The starting design is a nanobody that sits against helices, strands and loops of a bacterial anti-sigma factor antagonist, using its framework and all three CDR loops. Every complex described here is a computed model, and every binding outcome is a prediction drawn from such models.

Target sequence: MEIKLETINNITILNVEGDIFAEDSMKLKDALDKLFQSNKIKVILNLDKTNVISSVGLGVILAALIKFRKYSGDICLCLVKDFVKKVLKTTKVDNIVEAYENVAAAVEALS

Starting nanobody: QVQLVESGGGLVQPGRSLRLSCAASGYISRFKWMAWYRQAPGKQRELVASIYSNGLTIYADSVKGRFTISRDNGKNTVYLQMNSLKPEDTAVYYCNVGPLSYWGQGTQVTVSS

Co-folded model of the target and the binder:
Amino acid sequence: MEIKLETINNITILNVEGDIFAEDSMKLKDALDKLFQSNKIKVILNLDKTNVISSVGLGVILAALIKFRKYSGDICLCLVKDFVKKVLKTTKVDNIVEAYENVAAAVEALS
Amino acid sequence: QVQLVESGGGLVQPGRSLRLSCAASGYISRFKWMAWYRQAPGKQRELVASIYSNGLTIYADSVKGRFTISRDNGKNTVYLQMNSLKPEDTAVYYCNVGPLSYWGQGTQVTVSS
């Protein structure tokens, strides 16, 4: 799994390239921790190349989301594929995290 | 667009209560979460309480047991009941609905003897 960053205004987009297995969760956590320490707390996870996410990976996202929301930030998702959508619904994480149809919609939501 | 208007702030003595309201121009039932934030002078805006569409509530440690967040979808309104107010609660209180793009203008709460 690789992560490529983009910035639009004060919003950071993490383009996740590949599936998020348990072994990838530390790479994801480190990226989110660095953004928090830099006060870059408006974040979009682009999952257009992600077919699978582990429970550990979900936990990393949720922990960061709660921390970001503490300081008027947020983490949201975009371009979520069907299997990952099903995982979000089954785990009820979809009640907590927002998912948008495309990057532009996610940017609008965090602006 | 959603517009949010906070009300219910004021000057009160320590130990007293206030109830803040946030009226929304759109249907608040469509948002997954709603929140109250506060900002004291010279400090970063911080979460006070959030409420999710599934009923989950989250509180800052400094307000647990004293503050209660609630929502009334029929009135498009979210509330913050603030009991046992302390001088440290003095701040401008802002309503937010997810996503982050929808904020009110804030209501001042001052707790002082």

Numbering is sequential along each chain, with no antibody scheme. Binder K32 forms a salt bridge with target E98, while binder W33 and Y52 meet target R69. In CDR3, L100 nestles among target K42, S72, G73, D74 and L110. Framework residues Y37, Q44, L47 and W103 line the target from R69 to S72. Each round changes the parent sequence, the best design so far.

## Round 1

L56V/L100A/S101T is predicted to diminish binding greatly. The variant has no reliable pose, so only the old contacts offer clues. Binder L56 and S101 merely graze the target, whereas L100 packs extensively. Alanine would plausibly give up much of that packing, although its effect is not isolated.

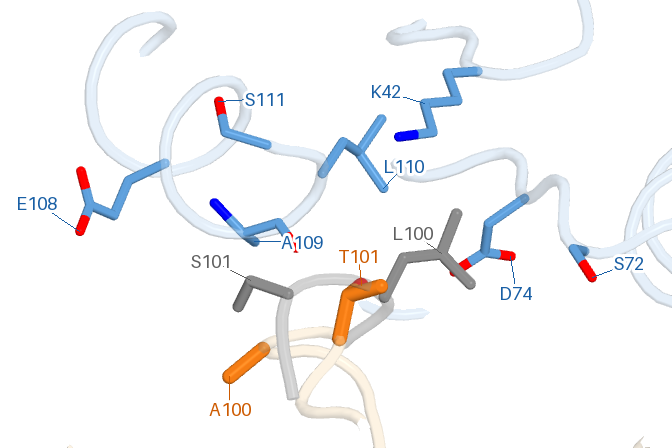
L100A and S101T laid onto the parent pose near target K42, D74 and L110, with old side chains gray, new ones orange and target residues blue. Dashes in these pictures mark polar contacts in a single prediction; only those that persist from model to model count as bonds in the text.

## Round 2

W33R/N54V/P99R is predicted to boost binding and becomes the parent sequence. The three positions keep their respective target partners, R69, N95 and A109, although R33 brings a like charge close to R69. Elsewhere, the binder's R45 backbone gains a hydrogen bond to target S72, and binder S101 gains one to the target's A109 backbone. These may outweigh the loss of binder K32's bond to the backbone of target V97.

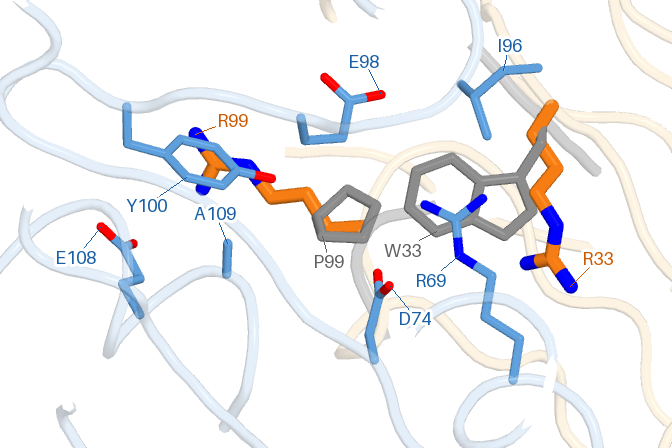
P99R and W33R with target R69, D74, E98 and A109.

## Round 3

With R33Y/L100Y, predicted affinity decreases sharply, and the nanobody cannot be placed with confidence. Tyrosine at 33 removes the like charge beside target R69, but at 100 it may be too bulky for the space leucine occupies.

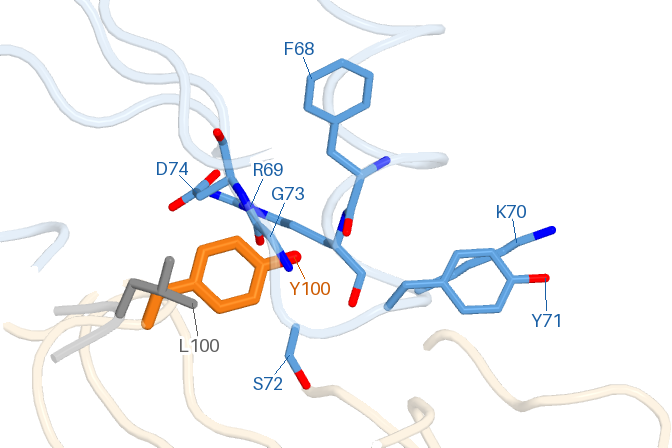
L100Y overlaid on the parent pose near target S72, G73 and D74.

## Round 4

R99F/S101D is predicted to be very harmful, leaving no dependable complex. In the parent, both CDR3 residues engage target A109. Aspartate cannot donate a hydrogen bond as the serine hydroxyl does, and the two changes make the loop more negative near acidic target residues, a possible source of repulsion.

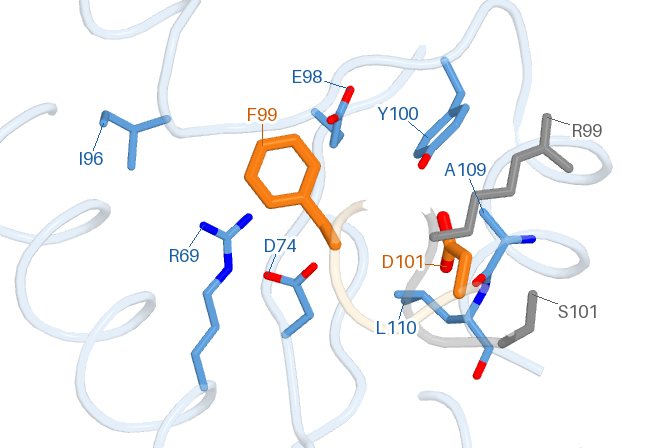
R99F and S101D placed on the parent pose beside target D74, E98 and A109.

## Round 5

R99N/L100F/S101W is predicted to diminish binding severely. No convincing pose emerges. The three original residues all contact target A109, and two large aromatic side chains may keep the loop from approaching closely enough for its backbone hydrogen bonds.

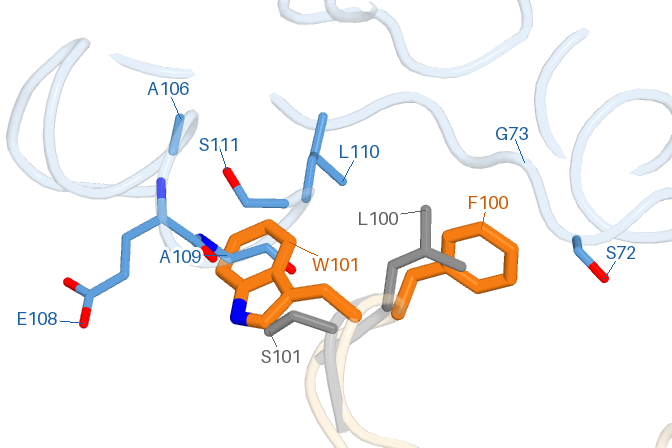
S101W and L100F overlaid on the parent pose near target A109, L110 and S111.

## Round 6

R33D/Y52W brings a large decrease in predicted affinity, with the pose left uncertain. Aspartate might be expected to attract target R69, but tryptophan removes the tyrosine that hydrogen-bonds to R69 and rests against target I96. Any benefit from charge pairing appears insufficient in this combination.

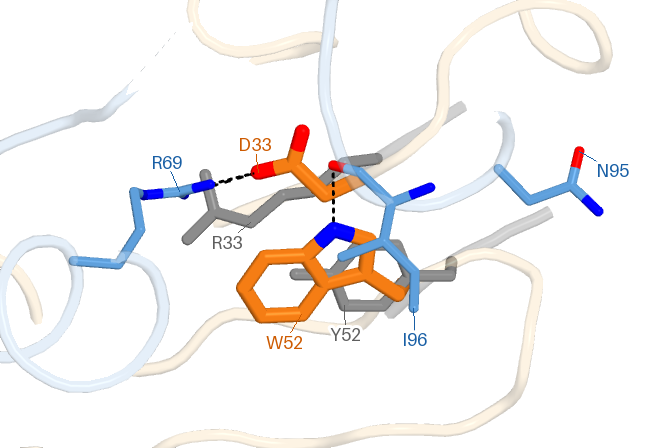
Y52W and R33D with target R69, N95 and I96.

## Round 7

K32Y/R99L is predicted to be strongly harmful, and its binding geometry is unresolved. Binder K32 pairs with target E98 and hydrogen-bonds to the backbone of target D94. Neutral tyrosine cannot make that salt bridge, a likely cost, though replacing R99 may also matter.

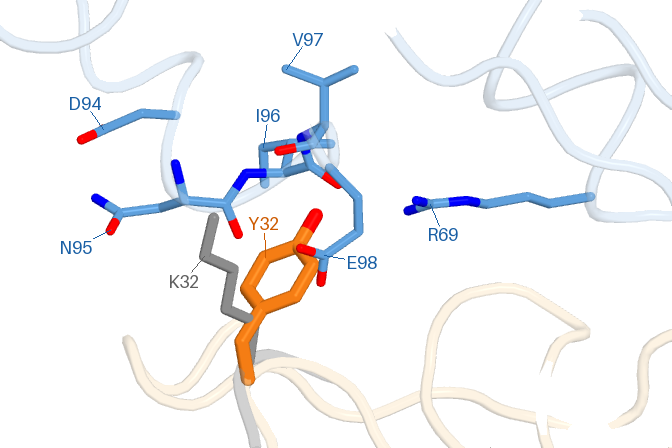
K32Y laid onto the parent pose near target D94, N95 and E98.

## Round 8

Predicted affinity decreases steeply with R33Y/L100D, which yields no trustworthy pose. Aspartate would exchange leucine's nonpolar packing for a negative charge beside target D74. R33Y also appeared in round 3, so it could contribute to both losses.

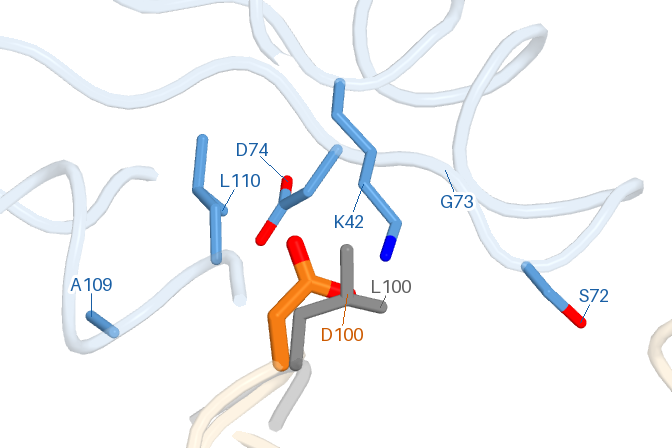
L100D placed on the parent pose among target K42, D74 and L110.

## Round 9

R33K/S101D is predicted to diminish binding greatly, again without a settled pose. Lysine preserves the charge at binder position 33, which directs suspicion toward S101D and the serine's hydrogen bond to target A109. Round 4 agrees, but neither round tests that change alone.

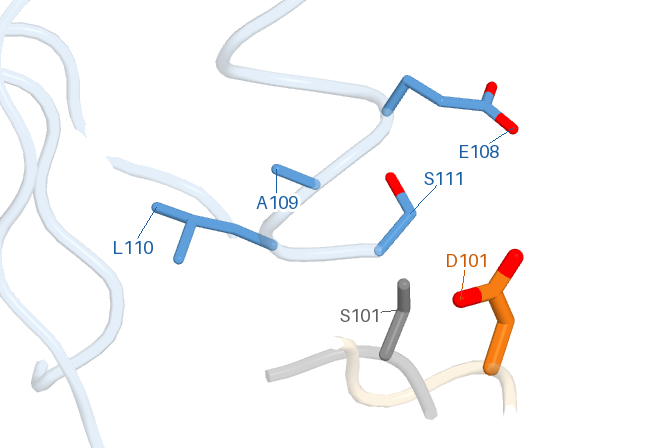
S101D with target E108, A109, L110 and S111.

## Round 10

K32I/R99Y is predicted to be very harmful, and the model cannot place it reliably. As in round 7, the binder loses two positive charges, including the partner of target E98. Isoleucine's side chain offers no substitute for lysine's polar interactions.

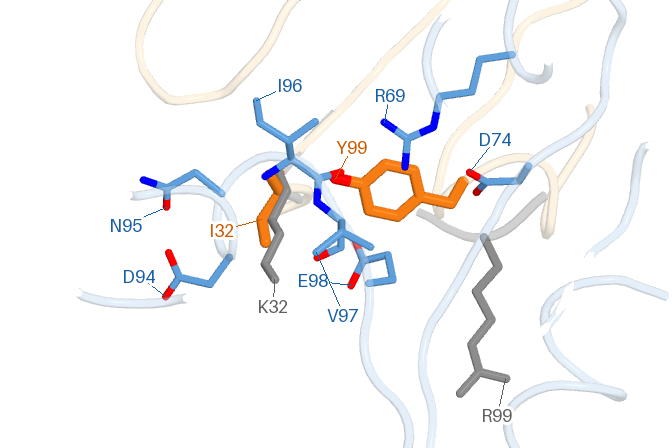
K32I and R99Y overlaid on the parent pose near target D74, D94 and E98.

## Round 11

With K32H/R99I, predicted affinity decreases sharply. Binder H32 hydrogen-bonds to target N95 but loses the links to D94 and E98. Binder I99 leaves target A109 to lie against target D74, C76, E98, Y100 and L110. This broader packing apparently cannot make up for what the charged residues provide.

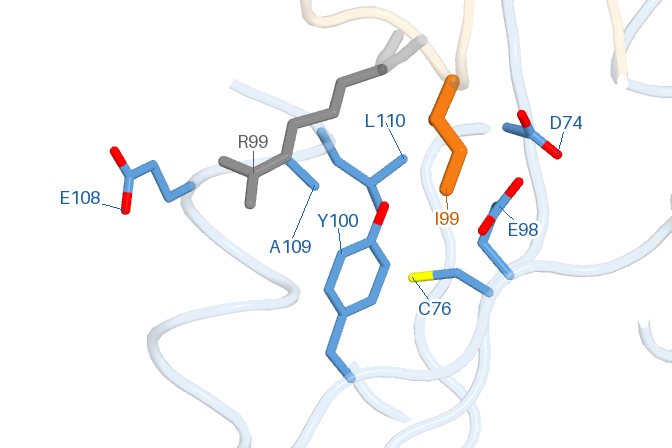
R99I with target D74, C76, E98, Y100 and L110.

## Round 12

R30N/L56I is predicted to be helpful, and both changes are carried forward. Binder position 30 makes no lasting target contact before or after, and I56 only brushes target I96, as leucine does. Binder K32 regains its hydrogen bond to the backbone of target V97, which suggests an indirect effect on how CDR1 sits.

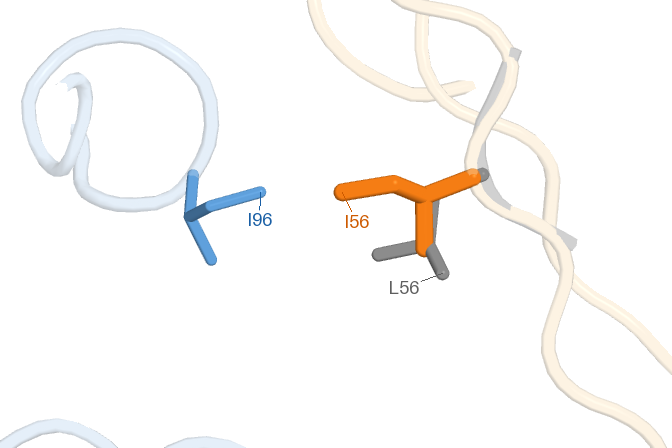
L56I beside target I96.

## Round 13

Predicted affinity increases with F31A/I58V, and the pair joins the parent sequence. Both side chains, in CDR1 and CDR2 respectively, become smaller. Neither position touches the target consistently in either design, so the contacts do not explain the gain.

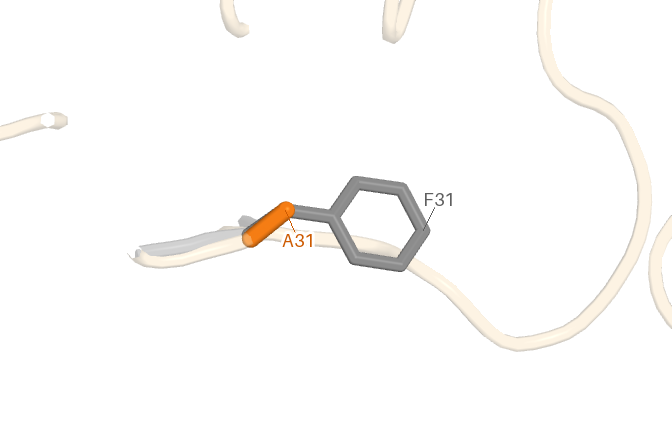
F31A, with no target residue near enough to be drawn.

## Round 14

R33K/R99K/L100F is predicted to diminish binding severely and gives no credible pose. Both lysines retain positive charge, so shape or hydrogen bonding is the likelier problem. As in rounds 3 and 5, an aromatic ring at binder position 100 may fit poorly against target G73, D74 and L110.

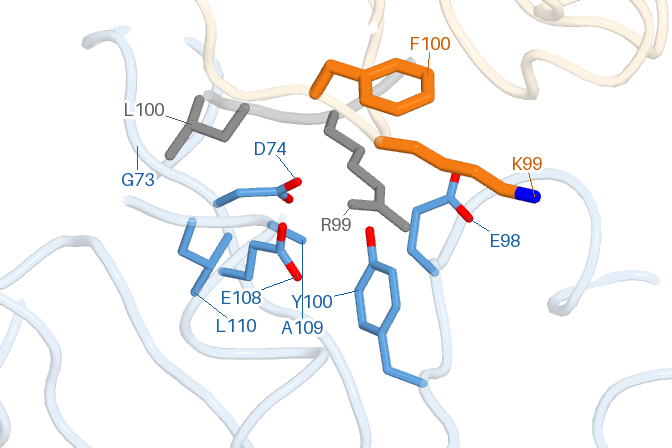
L100F and R99K laid onto the parent pose near target G73, D74 and L110.

## Round 15

Y52F/I56A/L100I causes a large decrease in predicted affinity. Binder F52 still rests against target I96 but lacks the hydroxyl to bond with R69, and binder A56 loses its light touch on I96. Binder I100 no longer contacts target K42, and both it and S101 lose their backbone hydrogen bonds with target A109. Isoleucine branches closer to the backbone than leucine, which may displace the loop.

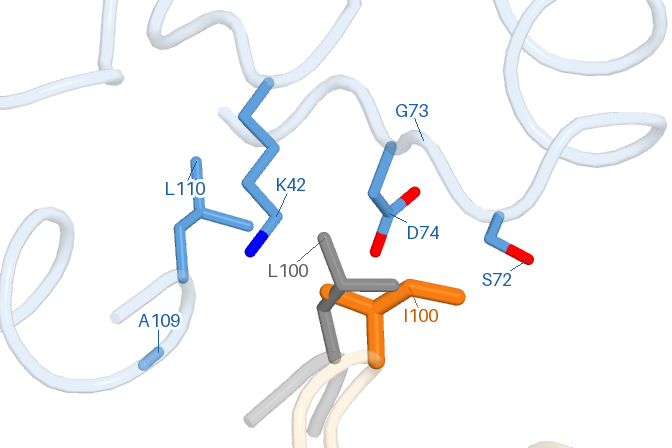
L100I with target K42, D74, A109 and L110.

## Round 16

I56L/G98L/R99S is predicted to be strongly harmful. Binder L56 drifts from target I96, L98 only skims target E98, and S99 still meets target A109. Binder K32 loses its bond to target V97 and S101 its packing against target S111, while L100 gains contact with target S72. These modest shifts do not fully explain so large a loss.

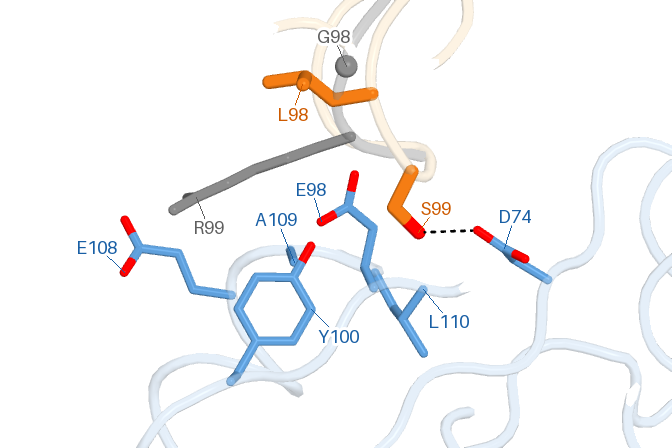
R99S and G98L with target D74, E98 and A109.

## Round 17

K32Y/R99I is predicted to diminish binding greatly, and no pose is well supported. Tyrosine removes the charged group that links CDR1 to target E98 and the backbones of D94 and V97. This echoes rounds 7, 10 and 11, though each also replaces binder R99.

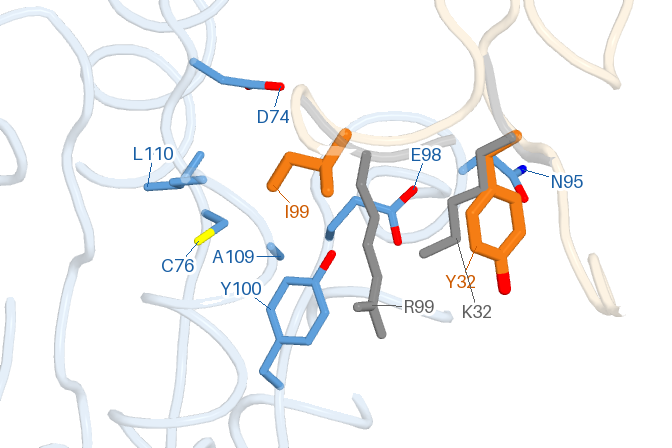
K32Y and R99I with target D74, N95, E98 and Y100.

## Round 18

With R99H/L100V/S101R, predicted affinity decreases. Binder H99 hydrogen-bonds to target D74 and Y100, and binder R101 forms a salt bridge with target E108. However, CDR3 gives up its hydrogen bonds to target A109, and binder K32 and R45 lose theirs to target V97 and S72. The new interactions seem worth less than those they displace.

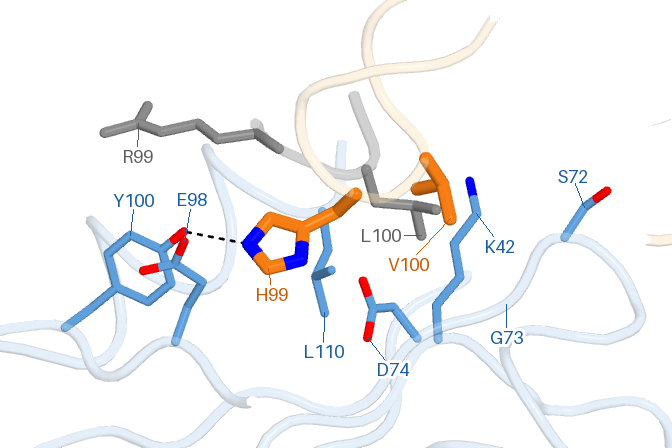
L100V and R99H with target K42, D74, Y100 and L110.

## Round 19

L100N/S101H is predicted to be very harmful and leaves the complex poorly defined. Asparagine would put a polar amide where leucine packs, and histidine may be too large to reproduce serine's hydrogen bond to target A109.

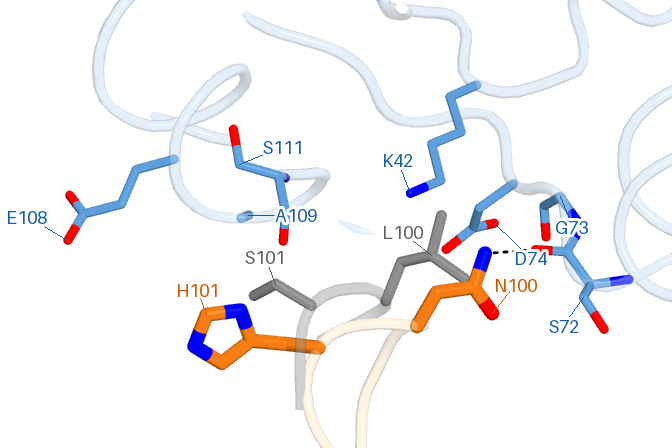
L100N and S101H with target K42, D74, A109 and S111.

## The resulting design

The best design is the parent sequence from round 13. It carries R30N/F31A/W33R/N54V/L56I/I58V/P99R, has a confidently modeled interface, and is predicted to bind far better than the start.

Final nanobody: QVQLVESGGGLVQPGRSLRLSCAASGYISNAKRMAWYRQAPGKQRELVASIYSVGITVYADSVKGRFTISRDNGKNTVYLQMNSLKPEDTAVYYCNVGRLSYWGQGTQVTVSS

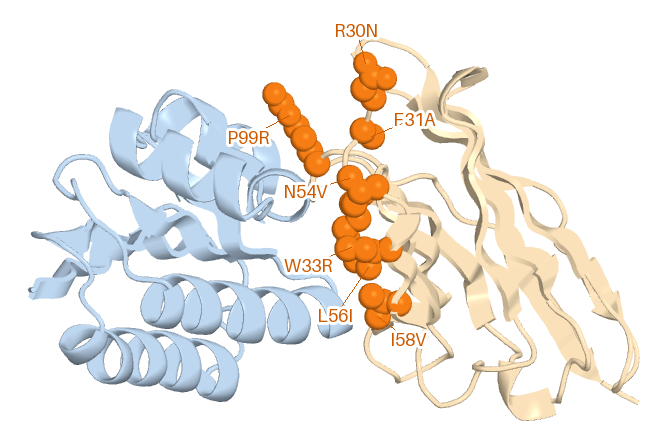
The whole final complex, with the target pale blue, the binder pale orange and side chains that differ from the start as orange spheres.

Because changes always come in groups, preferences at single positions remain inferences. The predictions favor lysine at binder position 32, reaching target E98 and the nearby backbone, and tyrosine at 52, with its hydroxyl on target R69 and its ring against I96. In CDR3 they favor arginine at 99, leucine at 100 to pack among target K42, G73, D74 and L110, and serine at 101 to hydrogen-bond with target A109. Framework Y37, Q44, R45, L47 and W103, never varied, hold the target from R69 to S72.

The modeled gains leave K32, Y52, L100 and S101 in place and alter residues around them. The predictions argue against removing the positive charges at binder positions 32 and 99 together, putting aromatic, polar, smaller or differently branched residues at 100, and placing charged or bulky ones at 101. They also favor keeping CDR3's hydrogen bonds to the target backbone over trading them for new side-chain contacts.